User: The target is an HPr domain-containing protein from Planctomycetota, possibly just one domain of it: MHETHSREVVVENEQGLHARPADLVAREAQRWESRIEFVGKAQRVDGKSILDLLTLAAEAGTHLVVEATGPDASEALDAIGSLFEHKFDLNEENTRIHTNKSKQEKQISSDSAGINTATCEGDAERNTNS

The starting minibinder, 93 residues long, is: LKPYIREFVRLVGEVAKEKNPKKIERKLRRSKNLLEGQQLTEDEFFFVADAFYELAKATNKYKRQGEKEIEELMRDLRRLYEQALRDIKRMQQ

Where do they meet?

Reply: Binder helices 3 and 4 face a site that includes the target's loop around His18, the helix beginning at Ala19, and a largely nonpolar stretch from Leu51 to Ala58 that carries the acidic Asp52. All structures and binding outcomes here are computed predictions, with no experimental measurement behind them.

User: Take the best design so far as the reference each time. What does F46I/K57A do?

Reply: Computed binding goes down. On binder helix 3, Phe46 rests against target Asp23, and Lys57 against target Ala57 and Glu59. Their smaller replacements only graze target Ala19 and Ala57, respectively, and the binder shifts. Lost packing is a plausible cause, though the two mutations cannot be judged separately.

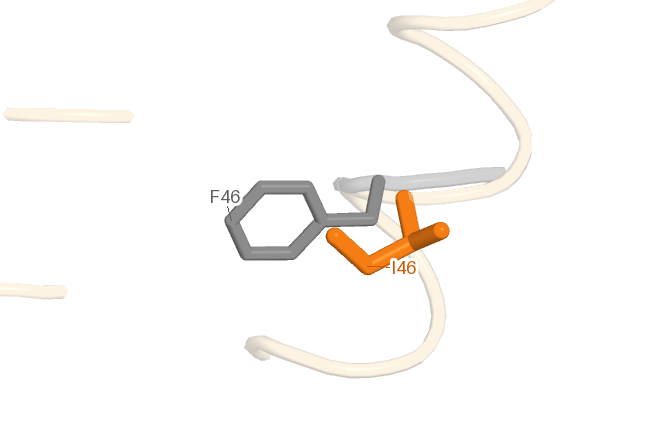
F46I, with the old binder overlaid on the new pose, the old side chain gray and the new orange; target residues, blue in other close-ups, are too distant to appear. Only one of the repeated predictions is pictured each time, with dashes for its possible hydrogen bonds; a bond that most other predictions lack is treated as absent in the text.

User: What about D50Y?

Reply: It is predicted to weaken binding greatly. Binder Asp50, on helix 3, hydrogen-bonds to target His18 and the backbone of Ala19. With tyrosine, the binder has no reliable placement, probably because the bulky ring cannot reproduce the short carboxylate's bonds.

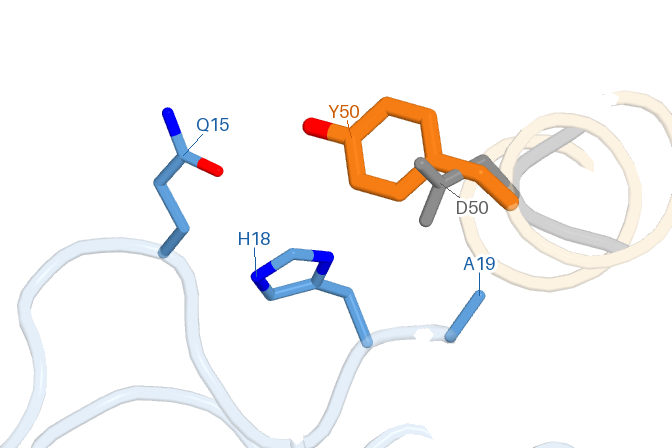
D50Y superimposed on the earlier pose, with target Gln15, His18 and Ala19.

User: And Y4W, in helix 1?

Reply: The predicted effect is positive, and this variant becomes the reference. Neither tyrosine nor tryptophan keeps a lasting contact with the target, so the interface does not explain the gain.

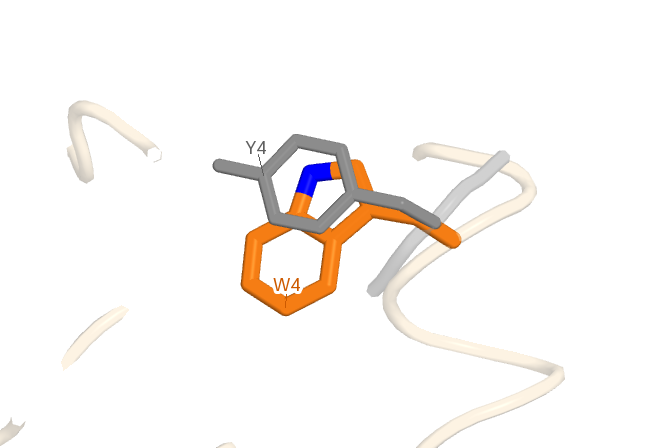
Y4W, with no target residue near enough to show.

User: How does K89N fare?

Reply: Computed binding is essentially unchanged, so Lys89 stays. This helix 4 position makes no consistent contact with the target as either lysine or asparagine.

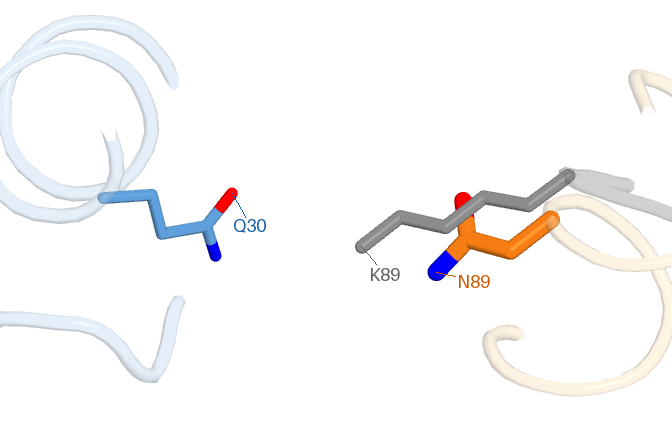
K89N, shown with target Gln30.

User: What does D50Y do with Trp4 in place?

Reply: It is computed to be strongly unfavorable here too. The reference still bonds to target His18 and Ala19 through its Asp50, and the tyrosine variant again has no dependable docking position.

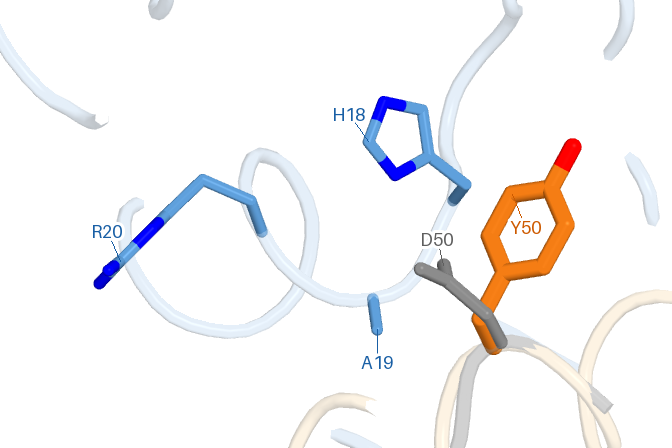
D50Y with target His18, Ala19 and Arg20.

User: What happens with A49R?

Reply: Computed binding drops sharply. Binder Ala49, on helix 3, lightly brushes target Ala19 and Leu54, whereas the arginine variant cannot be placed with confidence. There is probably too little room for a long, charged side chain, so a residue with little contact may still matter by being small.

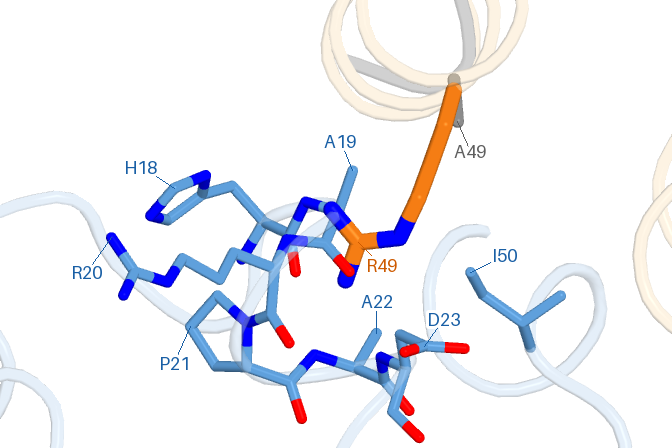
A49R laid over the earlier pose, with target residues including Ala19, Asp23 and Ile50.

User: And Y53E?

Reply: The predicted effect is strongly negative. Binder Tyr53, on helix 3, lies against target Leu17, His18, Leu54 and Ala57 and hydrogen-bonds to the backbone of Ala58. Glutamate leaves the binding arrangement uncertain, likely because it removes a broad ring and brings charge into mostly nonpolar surroundings.

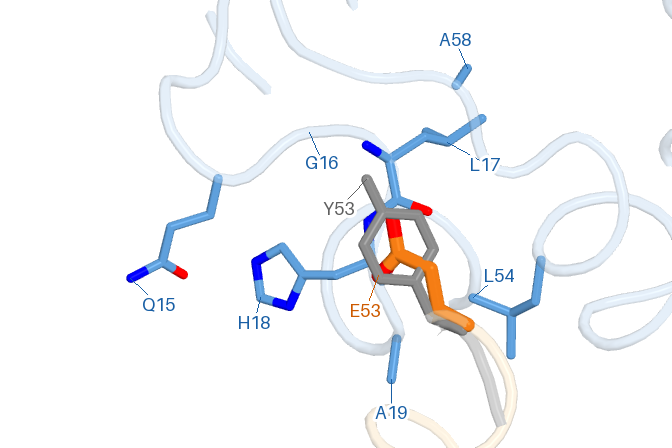
Y53E overlaid on the earlier pose, with target residues including Leu17, His18, Leu54 and Ala58.

User: What comes of A56N?

Reply: Computed binding goes up substantially, and Asn56 joins Trp4 in the reference. This helix 3 position touches target Thr55 before and after, while binder Lys57 loses its contact with target Ala57. The larger, polar amide may suit threonine better, but no new hydrogen bond appears, and the contacts do not account for so large a gain.

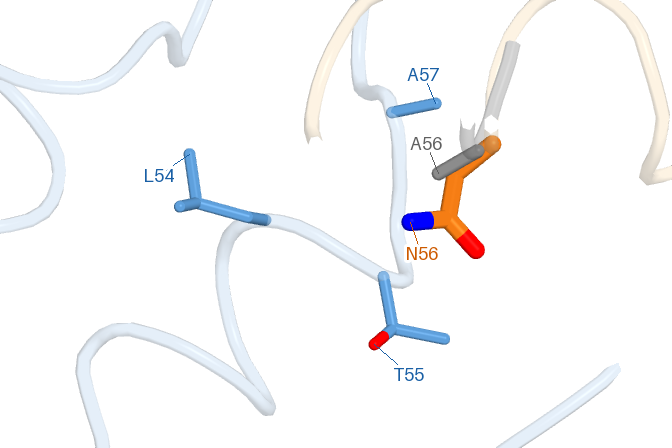
A56N with target Leu54, Thr55 and Ala57.

User: How about R78W, on helix 4?

Reply: This mutation is predicted to weaken binding severely. Binder Arg78 leans on target Leu51 and forms a salt bridge with target Asp52. Tryptophan keeps the leucine contact but has no charge to offer, which suggests that nonpolar bulk cannot replace the ion pair.

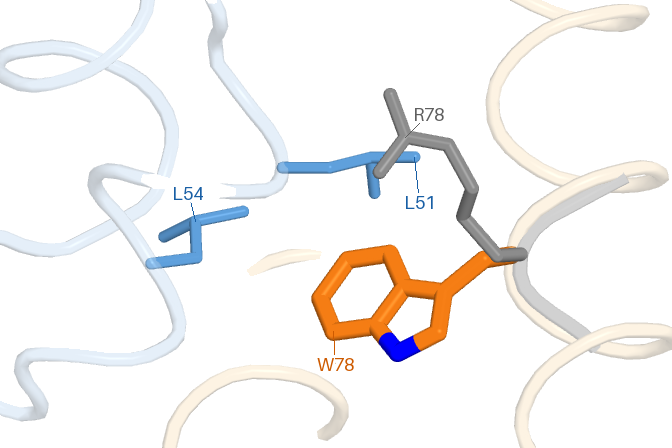
R78W, with the old binder overlaid on the new pose, alongside target Leu51 and Leu54.

User: What does Y53L give?

Reply: It is computed to be highly unfavorable. The binder's Tyr53 spans target Leu17, His18, Leu54 and Ala57, but with leucine no trustworthy pose emerges. Being hydrophobic is apparently not enough, as a shorter, branched side chain lacks the ring's reach and flat face.

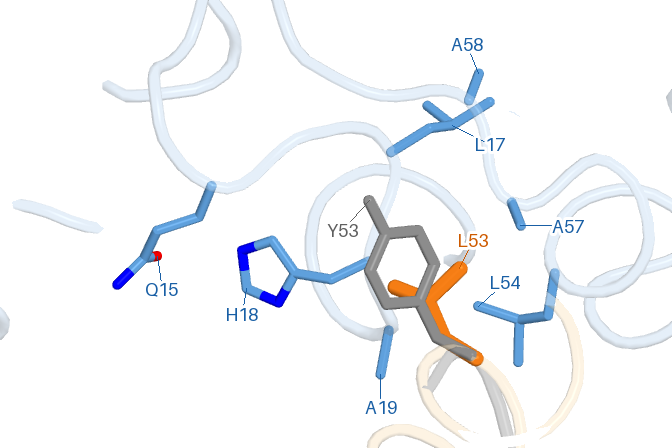
Y53L superimposed on the earlier pose, with target residues including Leu17, His18, Leu54 and Ala57.

User: And F52V?

Reply: Computed binding falls steeply. From binder helix 3, Phe52 presses against target Leu51 and Leu54, while valine makes no lasting contact. It is probably too short to cover these leucines and shield them from water.

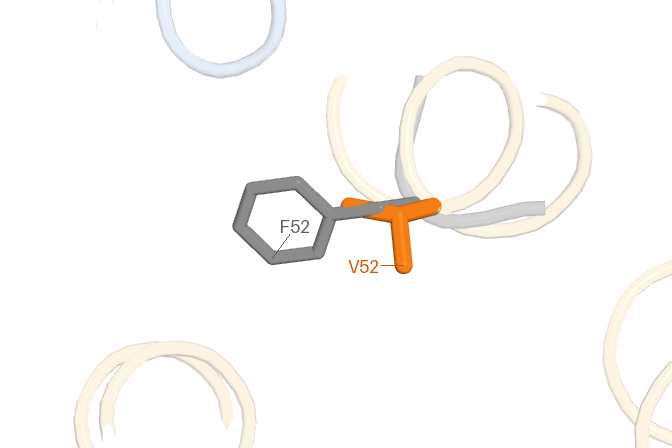
F52V, with the old binder laid over the new pose and no target residue within drawing range.

User: What is the effect of P21L/M74K?

Reply: The predicted effect is about neutral, and neither mutation is kept. Binder positions 21, in helix 2, and 74, in helix 4, have no persistent target contact before or after.

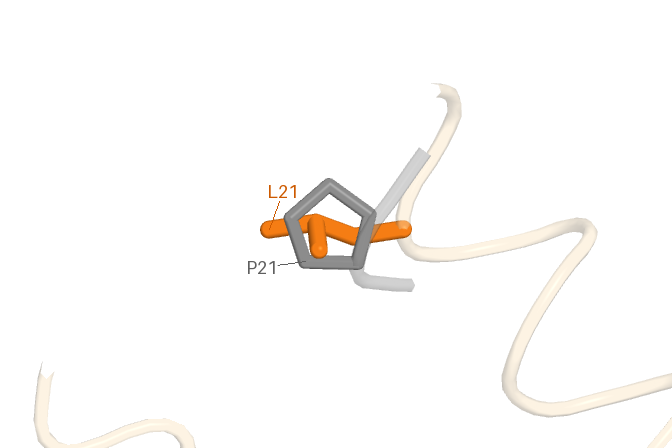
P21L, with no target residue close enough to draw.

User: How does D50T/Y81F compare?

Reply: The pair is predicted to weaken binding. Binder Thr50 only skims target His18 and Ala19, without aspartate's hydrogen bonds. On helix 4, Phe81 meets target Leu51 as Tyr81 does. That makes position 50 the likelier cause, although neither mutation is tested alone.

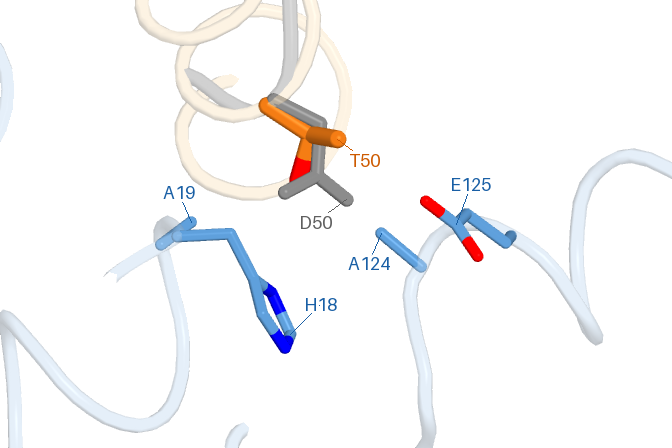
D50T, with the old binder overlaid on the new pose, alongside target His18, Ala19, Ala124 and Glu125.

User: What about Y53F?

Reply: Computed binding holds roughly level, and the reference keeps Tyr53. Phenylalanine still covers target Leu17, His18, Leu54 and Ala57, and touches Ala58 without hydrogen-bonding to it. Taken with the glutamate and leucine variants, this suggests that the aromatic ring matters much more than the hydroxyl.

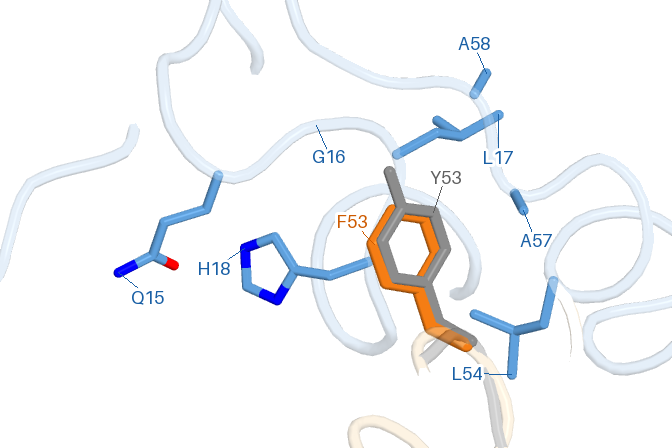
Y53F, with the old binder laid over the new pose, among target residues including Leu17, His18, Leu54 and Ala58.

User: What happens with R78K/K89E?

Reply: The predicted effect is markedly negative. Binder Lys78 does not hold arginine's contacts with target Leu51 and Asp52, and position 89 still has no regular partner. The binder shifts: its Asn60 loses a hydrogen bond to the backbone of target Thr55, and its Tyr81 and Glu82 leave target Leu51. Binder Lys32 now forms a salt bridge with target Asp52, and binder Leu35 reaches target Leu51, apparently without making up the loss. Neither mutation can be blamed alone.

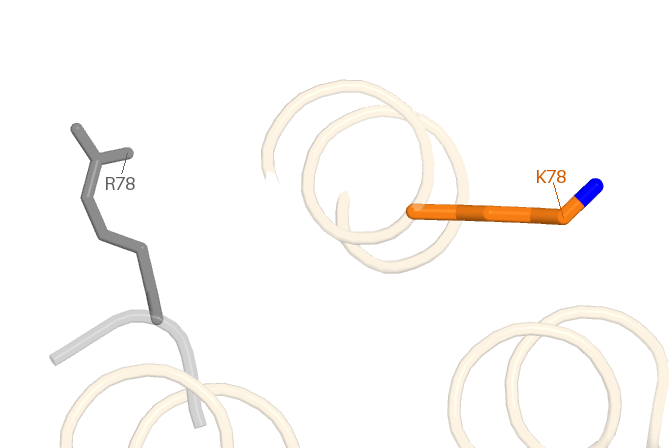
R78K, with the old binder superimposed on the new pose and no target residue near enough to show.

User: And R78K/Y81L?

Reply: This pair is predicted to strengthen binding, and both mutations enter the reference. Here binder Lys78 keeps the salt bridge with target Asp52 and lies against both it and Leu51, while Leu81 takes over tyrosine's contact with that leucine. Elsewhere, binder Phe45, Phe52 and Lys57 gain contacts with target Ile50, Thr55 and Ala57, respectively.

The smaller side chains on helix 4 may let helix 3 settle more closely, though the credit cannot be divided. Lys78 appears in both a losing and a winning variant, so its value seems to depend on the accompanying mutation and on whether the salt bridge survives.

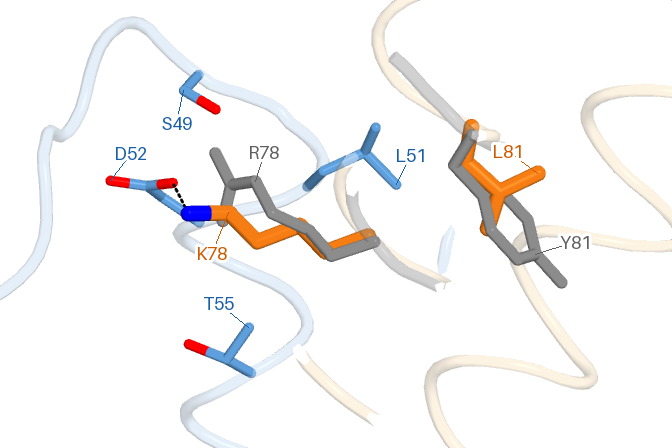
R78K/Y81L with target Ser49, Leu51, Asp52 and Thr55.

User: Which design ranks highest overall?

Reply: The variant carrying Y4W/A56N/R78K/Y81L, whose computed binding is far better than the start's and whose interface is predicted with confidence. Its sequence is: LKPWIREFVRLVGEVAKEKNPKKIERKLRRSKNLLEGQQLTEDEFFFVADAFYELNKATNKYKRQGEKEIEELMRDLKRLLEQALRDIKRMQQ

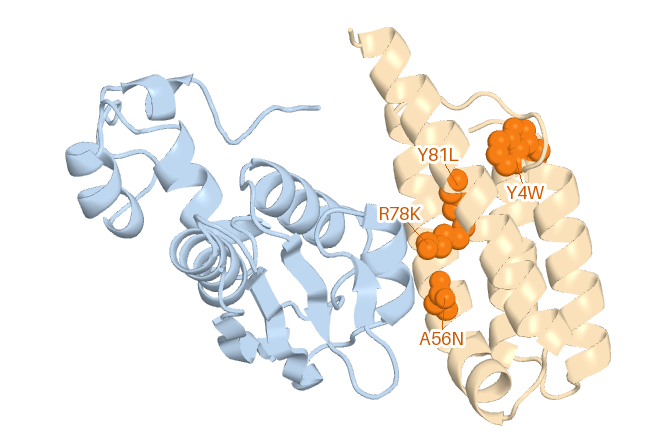
The final complex, with the target pale blue, the binder pale orange and side chains that differ from the start as orange spheres.

User: What does this target want from a binder?

Reply: On binder helix 3, the predictions favor aspartate at 50 to hydrogen-bond with target His18 and the Ala19 backbone, and an aromatic ring at 53 to cover target Leu17, His18, Leu54 and Ala57. They also favor a large hydrophobic residue at 52 against target Leu51 and Leu54, a small one at 49, and asparagine over alanine at 56, beside target Thr55. Binder Phe46 and Lys57 look worth keeping, on evidence from a joint change.

On helix 4, they favor a positive charge at 78 that reaches target Asp52, with Lys78 and Leu81 the best pairing tried around target Leu51. Away from the interface, binder Trp4 helps for reasons the contacts leave open.

The predictions argue against tyrosine at binder position 50, arginine at 49, shrinking Phe52 to valine, removing the ring at 53, and changes that cost position 78 its salt bridge.